User: The target is the protein with UniProt accession Q9P4D8: MDFMKPETVLDLGNIRDALVRMEDTIIFNFIERSQFYASPSVYKVNQFPIPNFDGSFLDWLLSQHERIHSQVRRYDAPDEVPFFPNVLEKTFLPKINYPSVLASYADEINVNKEILKIYTSEIVPGIAAGSGEQEDNLGSCAMADIECLQSLSRRIHFGRFVAEAKFISEGDKIVDLIKKRDVEGIEALITNAEVEKRILDRLLEKGRAYGTDPTLKFTQHIQSKVKPEVIVKIYKDFVIPLTKKVEVDYLLRRLEDEEDDDATQKSGGYVDRFLSSGLY

The starting nanobody, numbered sequentially like the target, is: QVQLVETGGGLVQPGGSLRLSCTASGFTFRSYAMNWVRQAPGKGLEWLSYIYSSGGRTDYADSVKGRFTISRDNAKNTLYLQMNSLQPDDTAVYFCAKDWGFEETYFDHWGQGTQVTVSS

Structure prediction before any mutation:
Amino acid sequence: MDFMKPETVLDLGNIRDALVRMEDTIIFNFIERSQFYASPSVYKVNQFPIPNFDGSFLDWLLSQHERIHSQVRRYDAPDEVPFFPNVLEKTFLPKINYPSVLASYADEINVNKEILKIYTSEIVPGIAAGSGEQEDNLGSCAMADIECLQSLSRRIHFGRFVAEAKFISEGDKIVDLIKKRDVEGIEALITNAEVEKRILDRLLEKGRAYGTDPTLKFTQHIQSKVKPEVIVKIYKDFVIPLTKKVEVDYLLRRLEDEEDDDATQKSGGYVDRFLSSGLY
Amino acid sequence: QVQLVETGGGLVQPGGSLRLSCTASGFTFRSYAMNWVRQAPGKGLEWLSYIYSSGGRTDYADSVKGRFTISRDNAKNTLYLQMNSLQPDDTAVYFCAKDWGFEETYFDHWGQGTQVTVSS
Repeated sequence: MDFMKPETVLDLGNIRDALVRMEDTIIFNFIERSQFYASPSVYKVNQFPIPNFDGSFLDWLLSQHERIHSQVRRYDAPDEVPFFPNVLEKTFLPKINYPSVLASYADEINVNKEILKIYTSEIVPGIAAGSGEQEDNLGSCAMADIECLQSLSRRIHFGRFVAEAKFISEGDKIVDLIKKRDVEGIEALITNAEVEKRILDRLLEKGRAYGTDPTLKFTQHIQSKVKPEVIVKIYKDFVIPLTKKVEVDYLLRRLEDEEDDDATQKSGGYVDRFLSSGLY
Repeated sequence: QVQLVETGGGLVQPGGSLRLSCTASGFTFRSYAMNWVRQAPGKGLEWLSYIYSSGGRTDYADSVKGRFTISRDNAKNTLYLQMNSLQPDDTAVYFCAKDWGFEETYFDHWGQGTQVTVSS
């Protein structure tokens, strides 16, 4: 998939390949995070005396990562969605003008606040090595958290590309549902229980495969701490439902762009759109 | 209403060639990955080949790799299977299938099938 070539982005096979690779990244990141205790102090607001900042240690560290990464064009890419849009800065690098593939409002479809809440309250307790604090590893723990959060965000917000592909494929049918504001009808159209079952079965197989490869020294170490069933449950209960929420929210507004079919030359980056119009 | 109609089957001698076509209607053909699947007498379904919606990527089962070629013409809403070096084991009903699954393969519509018989 090449974001400079719109025809590669909405190709069904390229979408599927991208989603499968994001799945592997999420599994790997959960395994890395599972090496640490839950360490609730990482997530507690004002637990540490961070100068000029109100929030948790994770909030601060993630916001600084996003500020720095925005300066090297990370959030200009169409598939990157920030947790802290207000900390983004202009890039030092020459601007990349990505062809418009998504609707003009795509950057407004952002569930990262929900992802962060679910991650700290549900996911961390489910994958951590144990309850309690690990005070000598707080920085390393938060770095593993950032990798988990960013991979979850990318996977879930990729639902915008899936929704655009479904809109193009089912246009007339989806248009009628949007005009009726039929949220349940849109959700039914984008949902297939057999597809969801196959995703969960693949996750279970991957979790088992990582645990059964004796040549993967890292995998053998992790096998005792994160069960494949926990990863499957996180996908079933959070990743899949949030992806569908992103798809529905995207589709409900999709007719806003049809009145201006040739307006698709807009920059795809969060930084450009936020800095130039950012208050919508 | 989605319709898939396979044509081009028939009787062919071992080593011969045959080209199957699948004409699609009732959906935006260019937006969907398409598949060929066969069912030999008394056997289950066997997946044969896959083509991306753009035609940019193809994949084949080991049993047909190098002998069969999948292609599509999005302007004509038509899927093709070129079958070369046919053997008696290739005798089956051949189906085209629409792939609905974005996150995973799911065949939501099938054609009626076309019979291919390879015998002397």

Expert: Every structure and effect on binding here is a computed estimate, not a measurement.

User: Does the variant with D89E and F95Y improve predicted binding over the starting design?

Expert: No, predicted binding is equally poor. Both framework substitutions are conservative, and the nanobody finds no reliable position on the target with or without them. The starting design remains the template, the best so far, on which substitutions are made.

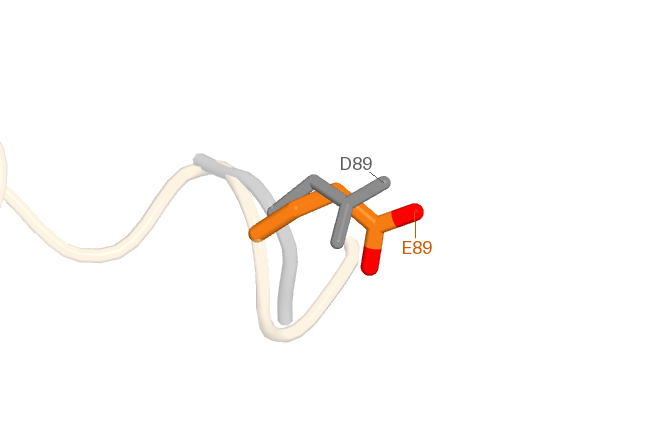
D89E, with no target residue near enough to draw; close-ups show old side chains in gray, new ones in orange and target residues in blue. Each close-up shows one of several predicted models, with close polar atoms joined by dashes; the discussion ignores those that don't recur across predictions.

User: Are G44E, L45R and D59E likely to harm binding?

Expert: No, they are predicted to be neutral. Adding two framework charges and lengthening an acid in CDR2 leaves the binding mode just as unresolved. None is kept.

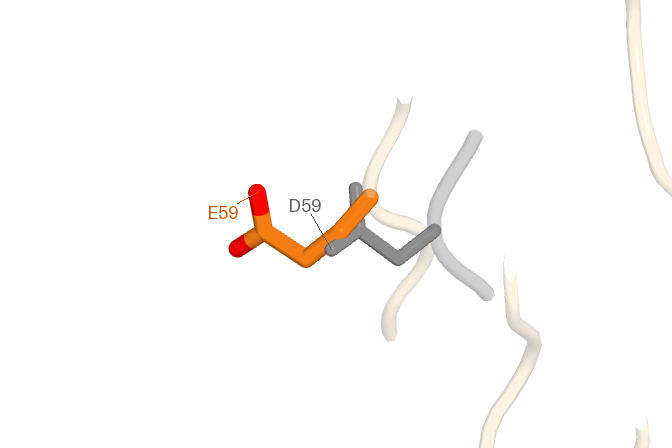
D59E, with no target residue within drawing range.

User: Is the T28K variant predicted to bind better or worse than the template?

Expert: Better, according to the prediction. Where Thr28 gives no credible complex, Lys28 in CDR1 hydrogen-bonds to the backbone of target Ile168 and rests against target Ser169. Lysine's long, amine-tipped side chain plausibly reaches a carbonyl that threonine cannot. This variant becomes the template.

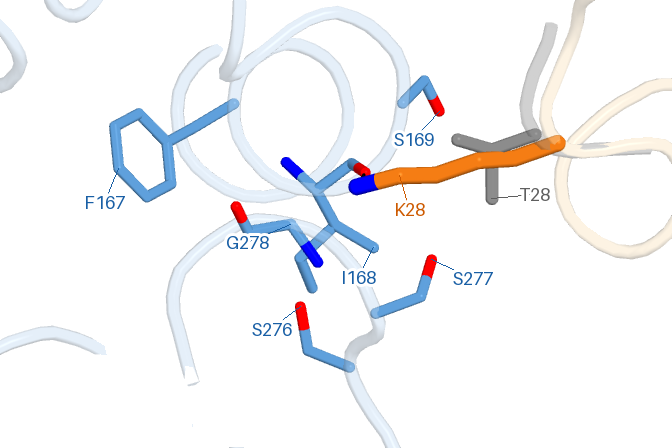
T28K with target Phe167, Ile168, Ser169 and Ser276 to Gly278.

User: Is weaker binding expected with P14A?

Expert: No, comparable binding is expected. Neither residue at this framework position holds a target contact. Elsewhere, binder Lys28 gains contacts with target Lys266 and binder Arg30 pairs with target Asp272, while binder Trp100 leaves target Val195. The template stands.

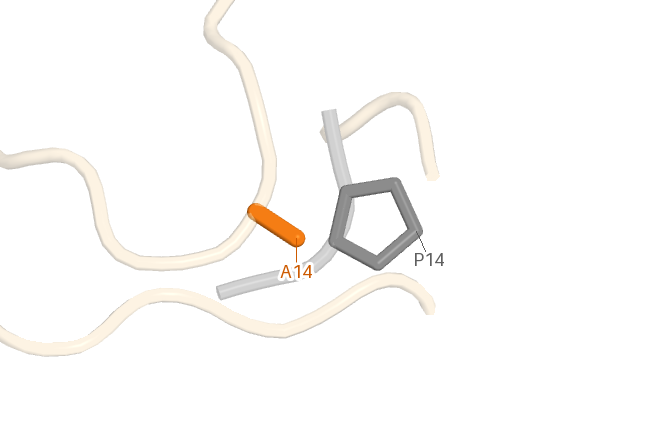
P14A, with no target residue close enough to show.

User: Any binding penalty from A33G, W47F and E104D?

Expert: None is predicted, and no bonus either. In CDR3, Glu104 lies against target Arg198 and forms a salt bridge with target Arg202, whereas Asp104 bridges both. Binder Gly33 loses alanine's faint contact with target Leu12 and Arg16, and framework position 47 stays out of the interface. Gains and losses may cancel, but this variant cannot separate them. It is set aside.

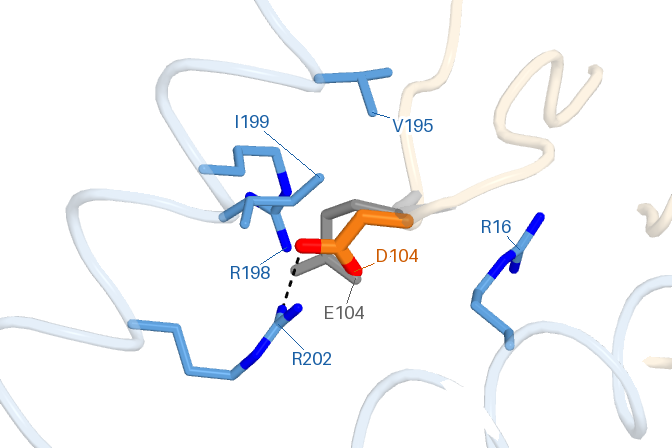
E104D with target Arg16, Val195, Arg198, Ile199 and Arg202.

User: Compared with the template, do N35A, V37F, W47F, L79V and F95Y improve predicted binding?

Expert: No, modelled binding is on a par. None of these positions consistently touches the target, before or after. Binder Lys28 trades target Ile168 and Ser169 for the backbone of target Leu279, suggesting that its partner is not fixed. The template is unchanged.

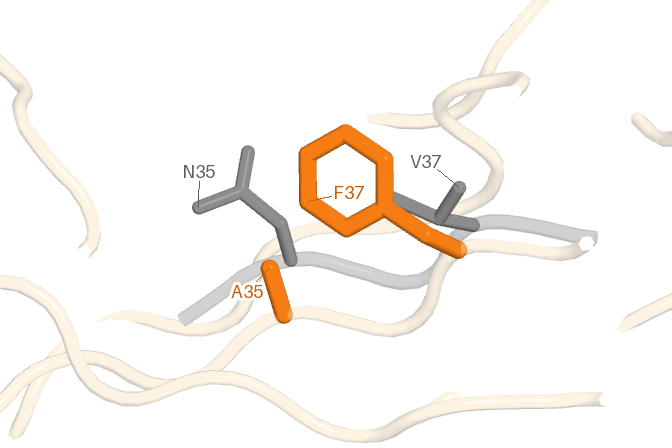
N35A and V37F, with no target residue near enough to draw.

User: Are K28T, G44E and Y80S likely to be harmful?

Expert: Yes, they are predicted to be harmful. The complex becomes uncertain again, and binder Lys28's hold on target Ile168 and Ser169 is gone. Framework Gly44 and Tyr80 have no stable contacts to lose, so the reversal of T28K is the likeliest cause, though it is not isolated here. The template keeps Lys28.

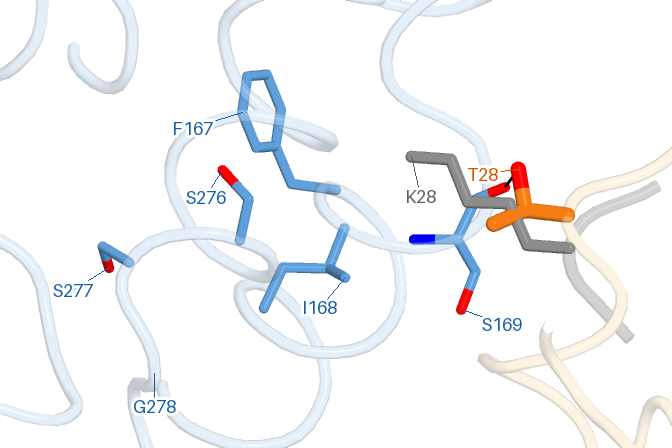
K28T with target Phe167 to Ser169 and Ser276 to Gly278.

User: Would a variant with N35A, L45R, D59E, D89E and S120A be predicted to bind better or worse?

Expert: It is expected to bind better. None of these residues, old or new, engages the target, so their contacts do not explain the gain. Elsewhere, binder Tyr32 hydrogen-bonds to the backbone of target Ser169, and binder Trp100 gains a backbone hydrogen bond to target Lys166 and packing against target Thr191. Other contacts lapse, including binder Ser54's bond to target Asp11. The effect may be indirect, and all five substitutions enter the template.

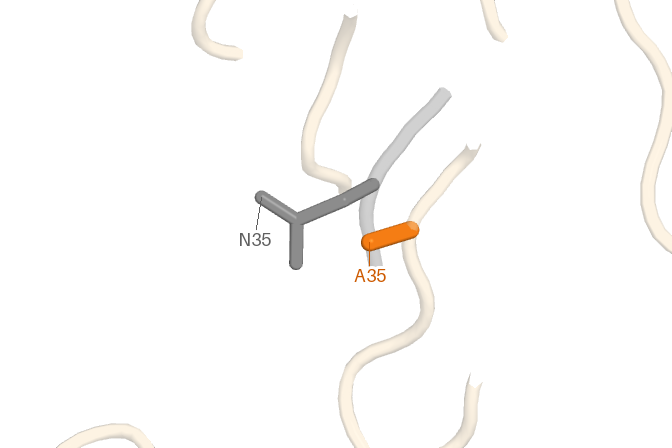
N35A, with no target residue within drawing range.

User: Is the K28L and W100Q variant expected to bind less well?

Expert: Yes, far weaker binding is predicted, with no dependable placement on the target. Leucine's side chain cannot replace binder Lys28's hydrogen bond to target Ile168. Glutamine lacks the broad ring that binder Trp100 lays against target Ile190, Thr191, Asn192 and Val195. Either loss, or both, could be responsible, and neither substitution is kept.

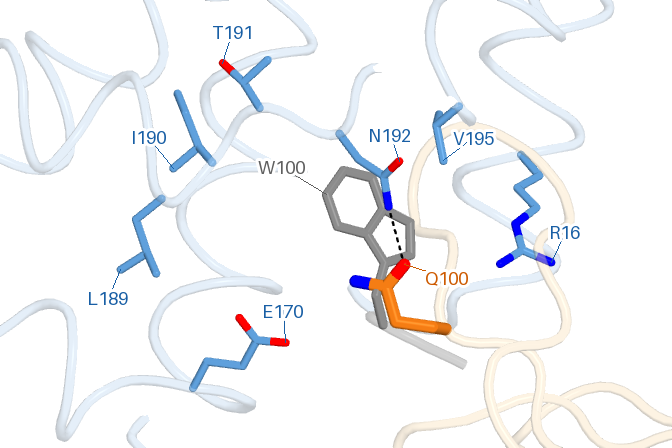
W100Q with target Arg16, Glu170, Leu189 to Asn192, and Val195.

User: Any binding penalty from L79V?

Expert: None is computed, nor any bonus. Neither leucine nor valine here in the framework contacts the target steadily. Binder Tyr106 gains a hydrogen bond to target Asn192, without evident benefit. The template retains Leu79.

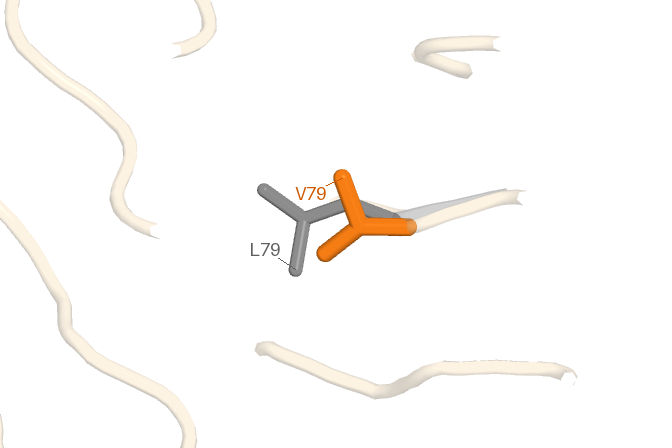
L79V, with no target residue close enough to show.

User: Does the version with F95Y and E104D improve modelled binding?

Expert: Yes, predicted binding improves slightly. Binder Glu104 has a salt bridge to target Arg202, a backbone hydrogen bond to target Arg16 and packing against target Val195 and Ile199. The shorter Asp104 instead pairs with both Arg198 and Arg202. Nearby, binder Phe102 shifts from target Val162 toward Leu12 and Ala165. Framework position 95 stays out of contact, so aspartate seems the likelier contributor. Both substitutions join the template.

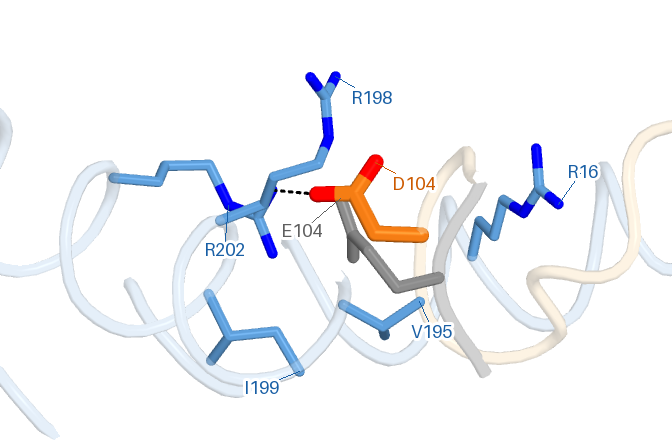
E104D among target Arg16, Val195, Arg198, Ile199 and Arg202.

User: Is D104E alone likely to harm binding?

Expert: Yes, harm is predicted. Binder Glu104 recovers its earlier contacts, but loses the salt bridge to target Arg198 and approaches the like charge of target Glu23. This isolates position 104 and suggests that the shorter acid fits the arginine pair better. Context may matter, since E104D brings no net gain alongside A33G and W47F. Asp104 stays.

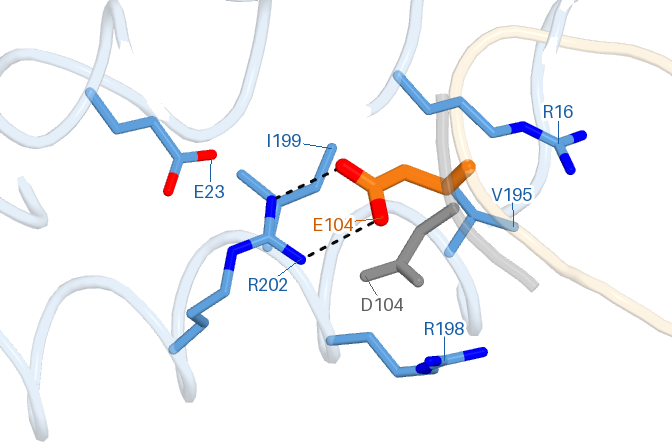
D104E with target Arg16, Glu23, Val195, Arg198, Ile199 and Arg202.

User: Would the P14A, V37F and Y80S variant be expected to bind better or worse?

Expert: Neither; the prediction is about the same. These framework positions remain outside the interface. New contacts elsewhere, including a salt bridge from binder Lys28 to target Asp272, bring no clear advantage. The template stands.

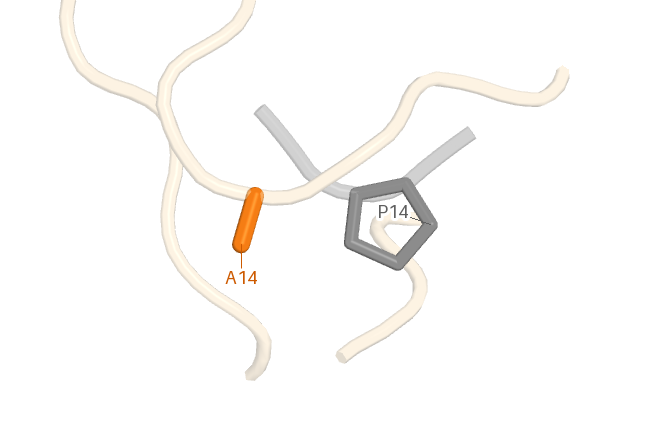
P14A, with no target residue near enough to draw.

User: Is weaker binding predicted with T7S and G44E?

Expert: No, comparable binding is expected. Neither framework position holds a target contact before or after. Binder Glu103 gains packing against target Val195, while binder Asp104 loses its salt bridge to target Arg198, so that bridge alone may not explain aspartate's advantage. Neither substitution is carried forward.

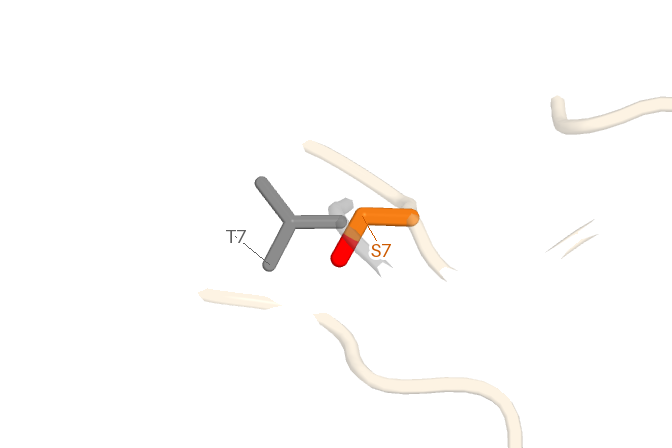
T7S, with no target residue within drawing range.

User: Any binding penalty from Y32G, W100N and F102T?

Expert: None; a slight bonus is predicted. Binder Tyr32 lies against target Ser169 and hydrogen-bonds to target Glu170, whereas Gly32 only grazes Ser169. Binder Asn100 exchanges tryptophan's packing against target Ile190 and Asn192 for a backbone hydrogen bond to target Lys166. Binder Thr102 gives up phenylalanine's contacts with target Leu12, Ala165, Lys166 and Ser169, but keeps the backbone bond to target Arg16.

Meanwhile, binder Lys28 swaps its bond to target Ile168 for one between its own backbone and that of target Ser169, and binder Ser31 settles against Ile168. Smaller side chains may let the loops sit differently against these helices, though no single substitution can be credited. All three enter the template.

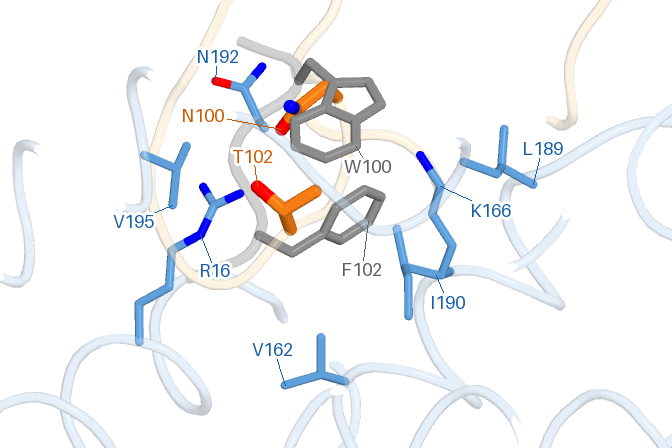
F102T and W100N with target Arg16, Val162, Lys166, Ile190, Asn192 and Val195.

User: On this template, does D104E improve modelled binding?

Expert: No, predicted binding declines. Both acids keep the backbone hydrogen bond to target Arg16, packing against target Val195 and the salt bridge to target Arg202. Binder Glu104, however, merely leans on target Arg198, where Asp104 forms a salt bridge, and binder Ser54 loses its bond to target Asp11. The extra methylene again seems to spoil the fit, so Asp104 stays.

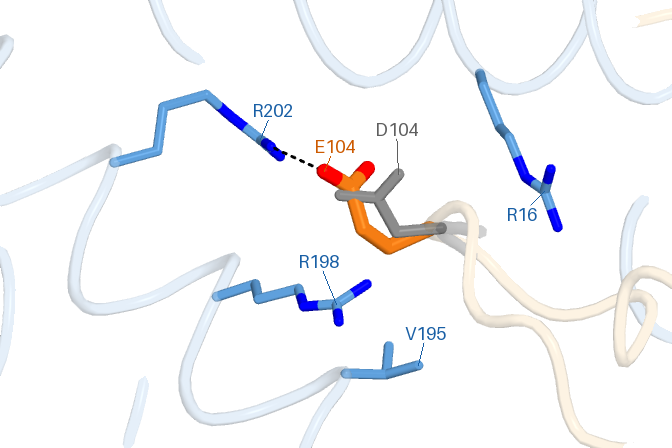
D104E with target Arg16, Val195, Arg198 and Arg202.

User: Which design is best overall, and what does this target want from a binder?

Expert: The best design is: QVQLVETGGGLVQPGGSLRLSCTASGFKFRSGAMAWVRQAPGKGREWLSYIYSSGGRTEYADSVKGRFTISRDNAKNTLYLQMNSLQPEDTAVYYCAKDNGTEDTYFDHWGQGTQVTVSA

It carries T28K, Y32G, N35A, L45R, D59E, D89E, F95Y, W100N, F102T, E104D and S120A. It is predicted to bind far better than the start, with moderate confidence in the interface.

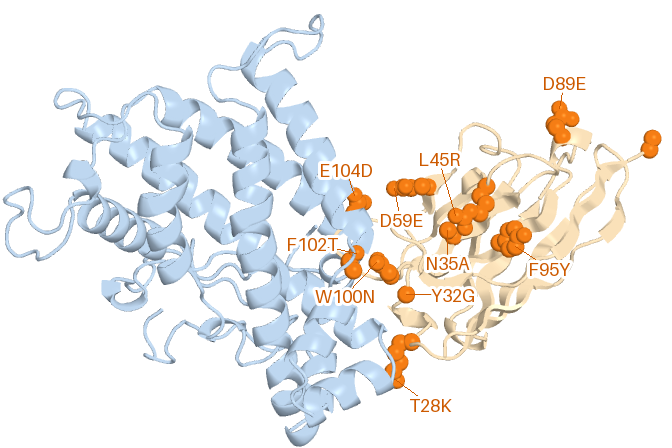
The whole final complex, with the target pale blue, the binder pale orange and side chains that differ from the start as orange spheres.

The predictions most clearly favor lysine at binder position 28, beside target Ile168 and Ser169, and aspartate at 104, facing target Arg198 and Arg202. Single substitutions support both.

The remaining interface is modelled but not probed individually. An acidic CDR3 meets a basic surface: binder Asp99 pairs with target Arg16, and binder Glu103 with target Arg155, despite lying near target Glu247. Arg16 also hydrogen-bonds to binder Tyr50, Thr105 and the backbones of Thr102 and Asp104. In CDR2, Tyr52 covers target Asp11 to Gly13, Ser54 bonds to target Asp11, and Arg57 pairs with target Asp17. Binder Tyr106 rests against target Asn192 and Glu194.

At binder positions 32, 100 and 102, the predictions slightly favor glycine, asparagine and threonine as a set over aromatics. They argue against glutamate at 104 and against variants that give up Lys28, especially K28L combined with W100Q. Substitutions outside the interface mostly make little predicted difference, although one combination helps.